# Minibinder substitutions against a Streptomyces tetratricopeptide repeat protein

The starting design was a helical minibinder of 73 residues, modelled against a tetratricopeptide repeat protein from Streptomyces.

Target sequence: MAPPLAHSASAGLARQIDALVAEFPAAAAEVSVADLLDDIGMLNHYLQYIAEHMQERFANPDDVGLVERTTLCETAEAAGQIAQAQHHLTTALTYMTSGFRKELMLHSHPHLADDPGLALTIATEKYGEAADRLRKASHWLDSTARTGQRPSTAPPRPRSSPAASTLPARR

Starting design: QSLSGEIFEFQMWLASNDPTKEEILARIRELLAAAAKKPSLTRRQRKLKSRMETVLERSEDMTADEMIAKLNA

Backbone model:
Amino acid sequence: MAPPLAHSASAGLARQIDALVAEFPAAAAEVSVADLLDDIGMLNHYLQYIAEHMQERFANPDDVGLVERTTLCETAEAAGQIAQAQHHLTTALTYMTSGFRKELMLHSHPHLADDPGLALTIATEKYGEAADRLRKASHWLDSTARTGQRPSTAPPRPRSSPAASTLPARR
Amino acid sequence: QSLSGEIFEFQMWLASNDPTKEEILARIRELLAAAAKKPSLTRRQRKLKSRMETVLERSEDMTADEMIAKLNA
Repeated sequence: MAPPLAHSASAGLARQIDALVAEFPAAAAEVSVADLLDDIGMLNHYLQYIAEHMQERFANPDDVGLVERTTLCETAEAAGQIAQAQHHLTTALTYMTSGFRKELMLHSHPHLADDPGLALTIATEKYGEAADRLRKASHWLDSTARTGQRPSTAPPRPRSSPAASTLPARR
Repeated sequence: QSLSGEIFEFQMWLASNDPTKEEILARIRELLAAAAKKPSLTRRQRKLKSRMETVLERSEDMTADEMIAKLNA
């Protein structure tokens, strides 16, 4: 379905990430396993979307100019931040499910030791850490959108010299 | 194809394709039908379902841009 990751698509993904972060629980009472799994699932969708579009771009690497290579680097940075956020959320999941293994091991004493309040508090902290990572990912995706949308000063005529396009060398 | 995946694709489509009102409403009807088959919805899914129902109900009074803003808010 989708074309290569377009610059407007990068901004769109950034907005989806911002909207997801805005709905993260801020207090332990708001945390639930079902919502946590849904959040992890959304991060999986983001990573898959990025990977598929980057793969399409690298199918013809000889045709990838410097500006596009820069946007791909920025997109890879965003993916790395999303992966780190996913790590934080899966860590939250391990804390929220920590009692399940003890219950199986302590068959005759099924709820001896887990503190659900502590697990929820830790999960809230992990959501905060994930949010920080996702805000960085959103910033990288916005940077990708701006880099790809820079006004071109290249001549409009059909010149076949790629060396005439040197704008990204200027930071 | 999970409901969460369908919602992600819908929201990316809204952000990237500048769809018409008719296209948006057609996709909303498909998503609401898919949601109706689920025994339960997560908080995010319930919130989007409510927004889609609102857009469907008020479609005569909304532009496509207003629908997109509501659905991707």

Binder helix 1 set Phe8 among target Leu13, Met42, His45, Tyr46 and Tyr49. Beside it, Gln11 rested on target Gln16, and Met12 on target Gly12, Leu13 and Tyr49. Binder helix 3 faced an acidic patch, where Arg43, Arg44 and Lys47 formed salt bridges with target Asp35, Asp38 and Glu23, respectively. Binder Ser4 and Thr42 also hydrogen-bonded to target Asp38.

All structures and binding outcomes here were predicted by computer, and none was measured. Each design was built from, and compared with, the best one so far, called the reference.

## Helix 1 and an outlying loop

Changing binder Phe8 to Val was predicted to diminish binding severely. The phenylalanine ring had reached target Leu13, Met42, His45, Tyr46 and Tyr49, whereas the valine design could not be placed reliably on the target. A short, branched side chain was probably unable to fill this largely hydrophobic pocket. Phe8 was kept.

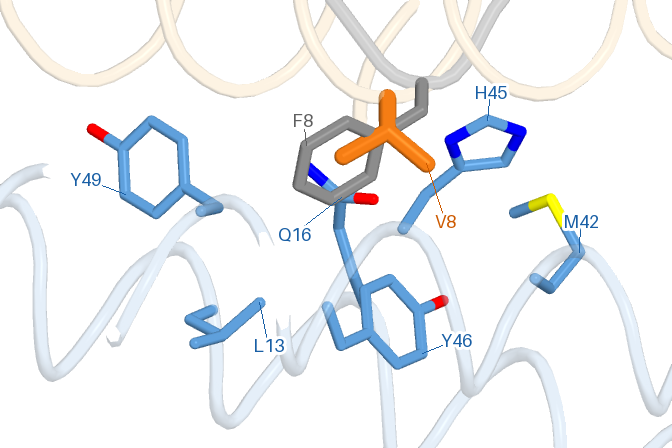
Binder Phe8 to Val, with the old side chain in gray, the new one in orange, and target Leu13, Gln16, Met42, His45, Tyr46 and Tyr49 in blue. Here and below, any dashes link polar atoms that lie close in one sampled model; the text counts only contacts that most of the models share.

Binder Glu60 to Gly, together with Asp61 to Ser, left predicted affinity about level. These loop positions had no lasting contact with the target before or after, which likely explained the indifference. Neither substitution was retained.

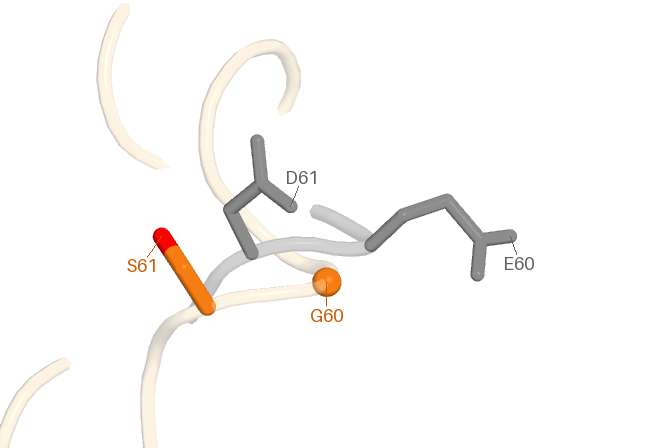
Binder Glu60 to Gly and Asp61 to Ser, with no target residue near enough to draw.

Binder Gln11 to Leu gave a predicted gain and became the reference. Both side chains lay against target Gln16, and elsewhere binder Arg44 lost its salt bridge to target Asp38, so the contacts offered no clear explanation. Leucine may have buried the methylene groups of Gln16 more effectively.

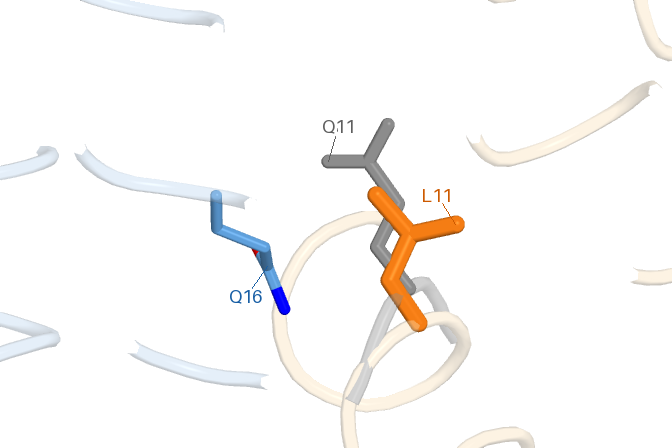
Binder Gln11 to Leu beside target Gln16.

## Helix 3 and the acidic patch

When binder Arg43 to Glu was combined with Asn72 to Gln, predicted affinity fell sharply. Arg43 had formed salt bridges with target Asp35 and Asp39 and a hydrogen bond to the backbone of target Glu23. Glu43 only grazed Asp35, while Gln72 brushed target Arg15. Charge repulsion at position 43 was a plausible cause, although this design could not separate the substitutions. Both were dropped.

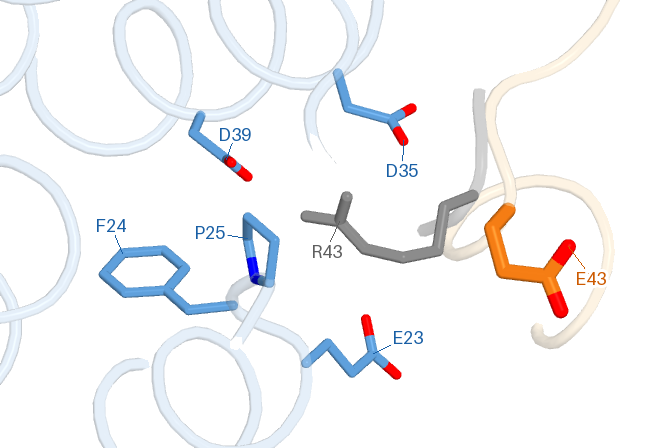
Binder Arg43 to Glu near target Glu23, Phe24, Pro25, Asp35 and Asp39.

Binder Arg44 to Met was predicted to boost binding. In the reference, the arginine had paired with target Glu23 and leaned on target Met42; methionine instead lay against target Leu20 and Glu23. Nonpolar packing apparently served this position better than a salt bridge, despite the acidic surroundings. Met44 was carried forward.

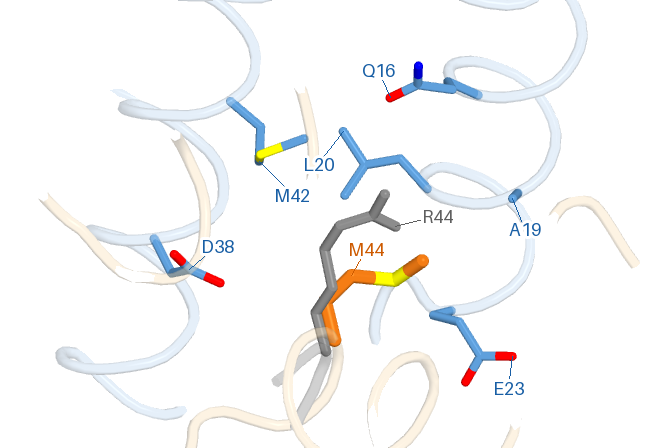
Binder Arg44 to Met among target residues including Leu20, Glu23, Asp38 and Met42.

On its own, binder Arg43 to Glu produced a large predicted loss. Arginine had engaged target Glu23, Asp35 and Asp39, but with glutamate no dependable bound arrangement emerged. This substitution was therefore damaging in the model without any change at position 72, presumably because it put a negative charge among carboxylates. The reference stood.

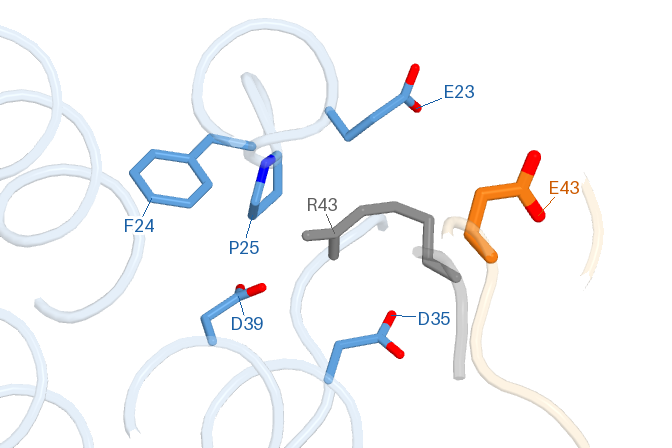
Binder Arg43 to Glu, shown with target Glu23, Phe24, Pro25, Asp35 and Asp39.

## Helices 4 and 3 along the target's N-terminal helix

Binder Asn72 to Tyr was predicted to be advantageous and entered the reference. Asparagine had made no consistent contact from helix 4, whereas tyrosine settled against target Gly12, Arg15 and Gln16. A backbone hydrogen bond also appeared between binder Ala15 and target Ser8. The absence of a side chain at Gly12 probably let the broad ring approach the target helix and widen the interface.

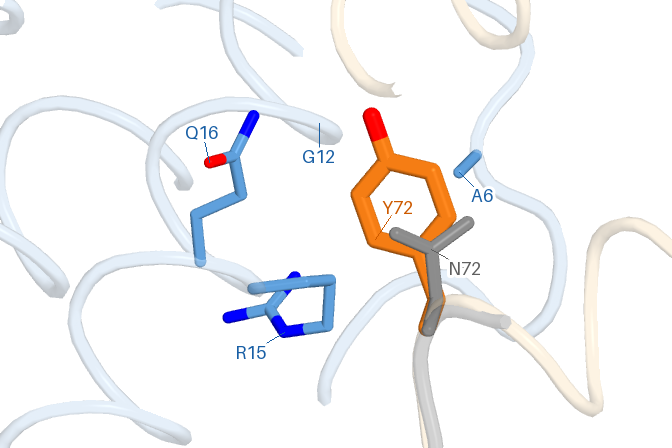
Binder Asn72 to Tyr near target Ala6, Gly12, Arg15 and Gln16.

The predicted effect of binder Lys47 to Arg was neutral. Either residue lay against target Glu23 and formed a salt bridge with it, suggesting that the shared positive charge sufficed. Binder Met44 meanwhile shifted from target Leu20 and Glu23 to target Met42. Lys47 stayed.

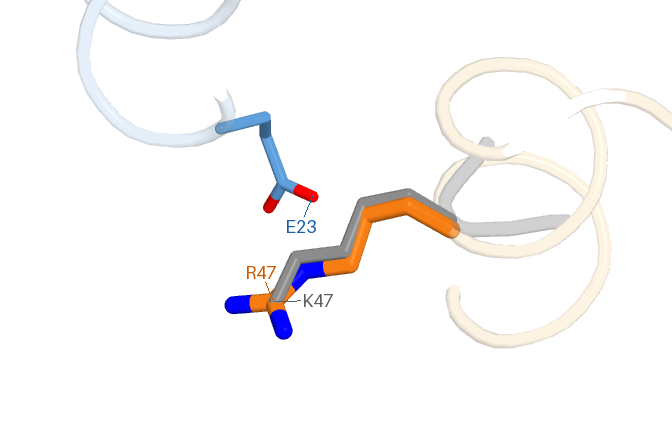
Binder Lys47 to Arg beside target Glu23.

## The helix 1 face and its margins

With binder Met12 to Leu, predicted affinity fell. Methionine had touched target Ala9, Leu13 and Tyr49, and leucine no longer reached Leu13. Binder Phe8 also lost target Leu13, Tyr72 lost target Gly12, and Ala15 lost its bond to target Ser8. New contacts elsewhere, including a salt bridge from binder Arg51 to target Glu23, evidently did not compensate. The longer, unbranched methionine seemed the better fit and was retained.

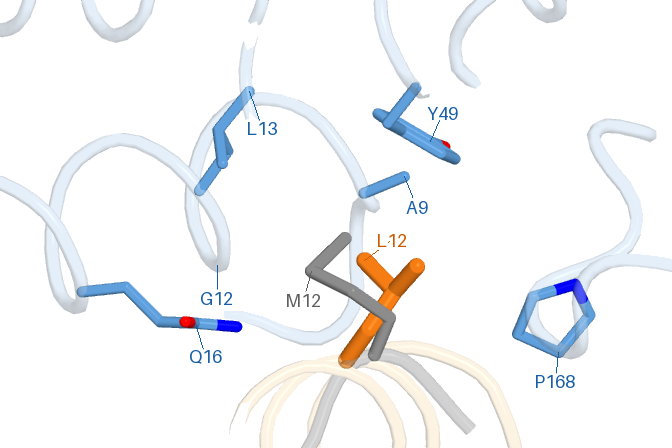
Binder Met12 to Leu among target residues including Ala9, Gly12, Leu13 and Tyr49.

Binder Phe8 to Tyr was predicted to be damaging. The new ring still met target Gln16, Met42, His45 and Tyr46 but gave up Leu13 and Tyr49. Its hydroxyl may have been awkward to bury, displacing the ring. Taken with the valine design, this suggested a pocket that needed both bulk and a nonpolar tip, and Phe8 remained.

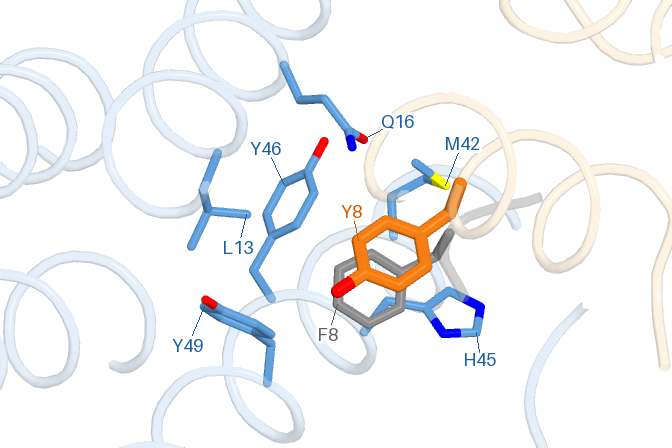
Binder Phe8 to Tyr amid target Leu13, Gln16, Met42, His45, Tyr46 and Tyr49.

Changing binder Asp65 to Glu made no appreciable difference to predicted binding. Neither acid held a contact with the target from this helix 4 position, although the bond between binder Ala15 and target Ser8 disappeared. The reference was unchanged.

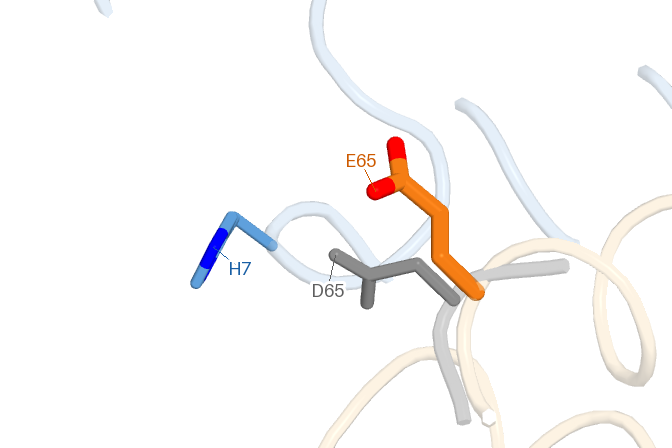
Binder Asp65 to Glu, shown with target His7.

Binder Ser4 to Arg was predicted to be tolerated, with no clear gain. Serine had hydrogen-bonded to target Asp38; arginine formed a salt bridge there and stretched across target Gly41, Met42 and His45. The cost of ordering a long side chain may have offset the extra contact, as may changes elsewhere, such as binder Phe8 parting from target Leu13. Ser4 was kept.

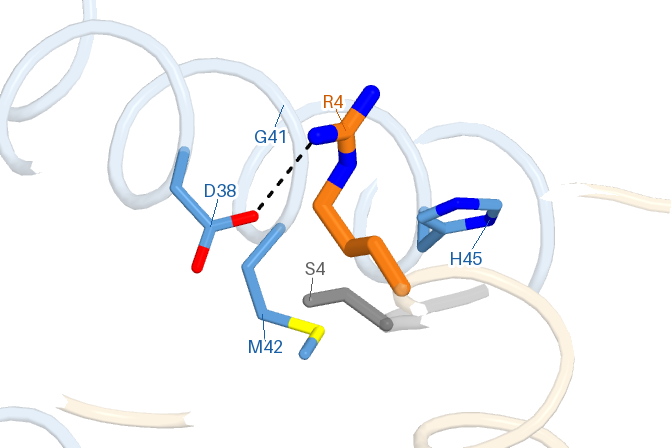
Binder Ser4 to Arg alongside target Asp38, Gly41, Met42 and His45.

## The acidic patch and the N-terminal rim

For binder Arg43 to Asp, the predicted effect was strongly negative. Arginine's salt bridge to target Asp39 and hydrogen bonds to target Glu23 and Asp35 gave way to a glancing contact with Glu23. Binder Thr42 also lost its hydrogen bond to target Asp38, and Met44 left target Leu20. As with glutamate, lost pairing and charge repulsion were the likely causes. Arg43 stayed in place.

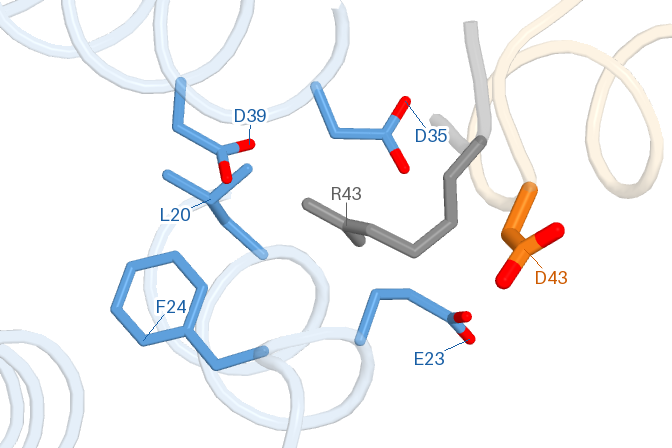
Binder Arg43 to Asp near target Leu20, Glu23, Phe24, Asp35 and Asp39.

With binder Ser16 to Thr and Ala69 to Glu together, predicted affinity rose. Serine had only skimmed target Ala9 and Tyr49, whereas threonine sat against Ala9. Glu69 formed a salt bridge with target Arg15 where alanine had made no regular contact, and binder Ala15 gained a backbone hydrogen bond to target His7. Closer packing, charge pairing or both could have contributed, since neither substitution was examined alone. Both joined the reference.

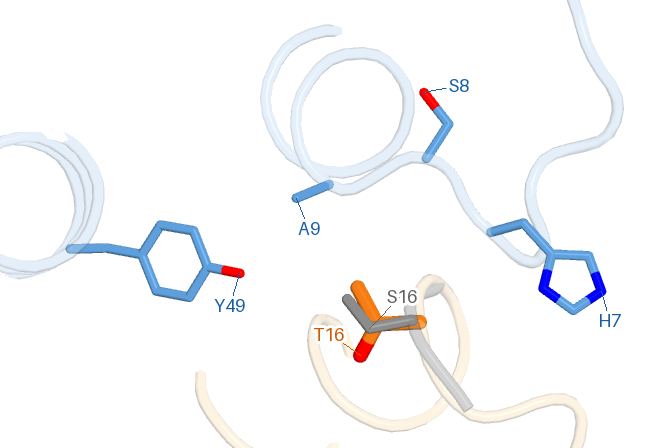
Binder Ser16 to Thr near target His7, Ser8, Ala9 and Tyr49.

Binder Met44 to Trp left predicted binding much the same. Tryptophan kept the contacts with target Leu20 and Glu23 and added target Ala19 and Met42. The site seemed to accept a larger hydrophobic group without rewarding it, so Met44 was retained.

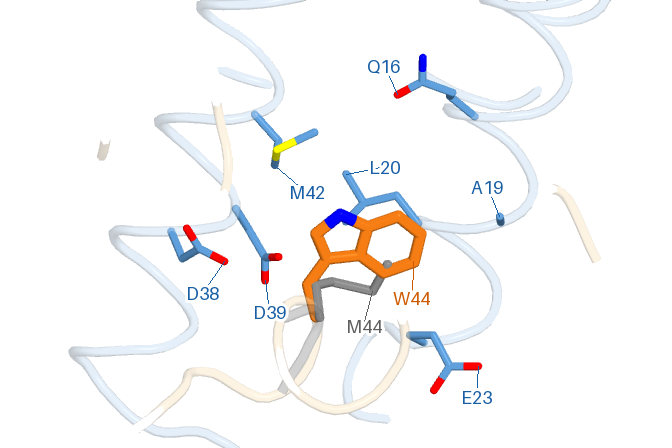
Binder Met44 to Trp among target residues including Ala19, Leu20, Glu23 and Met42.

## The whole interface

The best design overall carried Gln11 to Leu, Ser16 to Thr, Arg44 to Met, Ala69 to Glu and Asn72 to Tyr. It showed a large predicted gain over the start, and its interface was modelled with confidence.

Final design: QSLSGEIFEFLMWLATNDPTKEEILARIRELLAAAAKKPSLTRMQRKLKSRMETVLERSEDMTADEMIEKLYA

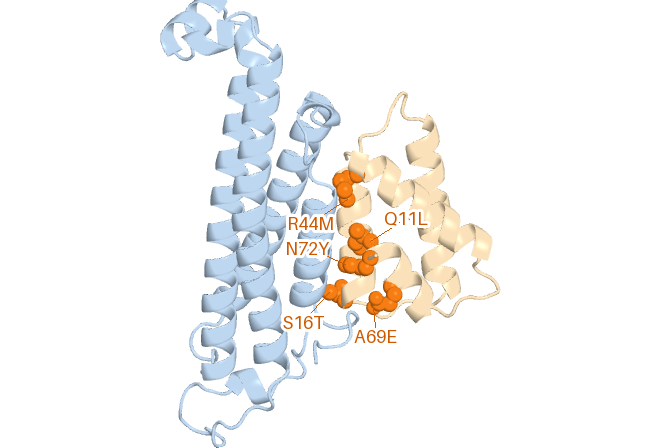
The final complex, with the target in pale blue, the binder in pale orange, and side chains that differ from the start as orange spheres.

The predictions favored a binder anchored by Phe8 in the pocket between target Leu13 and Tyr46, and by Arg43 among target Glu23, Asp35 and Asp39. Around these anchors they favored nonpolar side chains: leucine at binder position 11, flexible methionine at 12, and methionine or tryptophan at 44. On helix 4 they preferred a tyrosine at 72 lying over target Gly12, while Thr16 and Glu69 were supported only as a pair. Lysine and arginine served about equally at binder position 47.

Extra bulk at binder positions 4 and 44 brought no predicted benefit, nor did the substitutions at 60, 61 and 65, which stayed out of contact. The predictions argued against tyrosine at 8 and leucine at 12, and most strongly against shrinking Phe8 to valine or placing an acid at 43.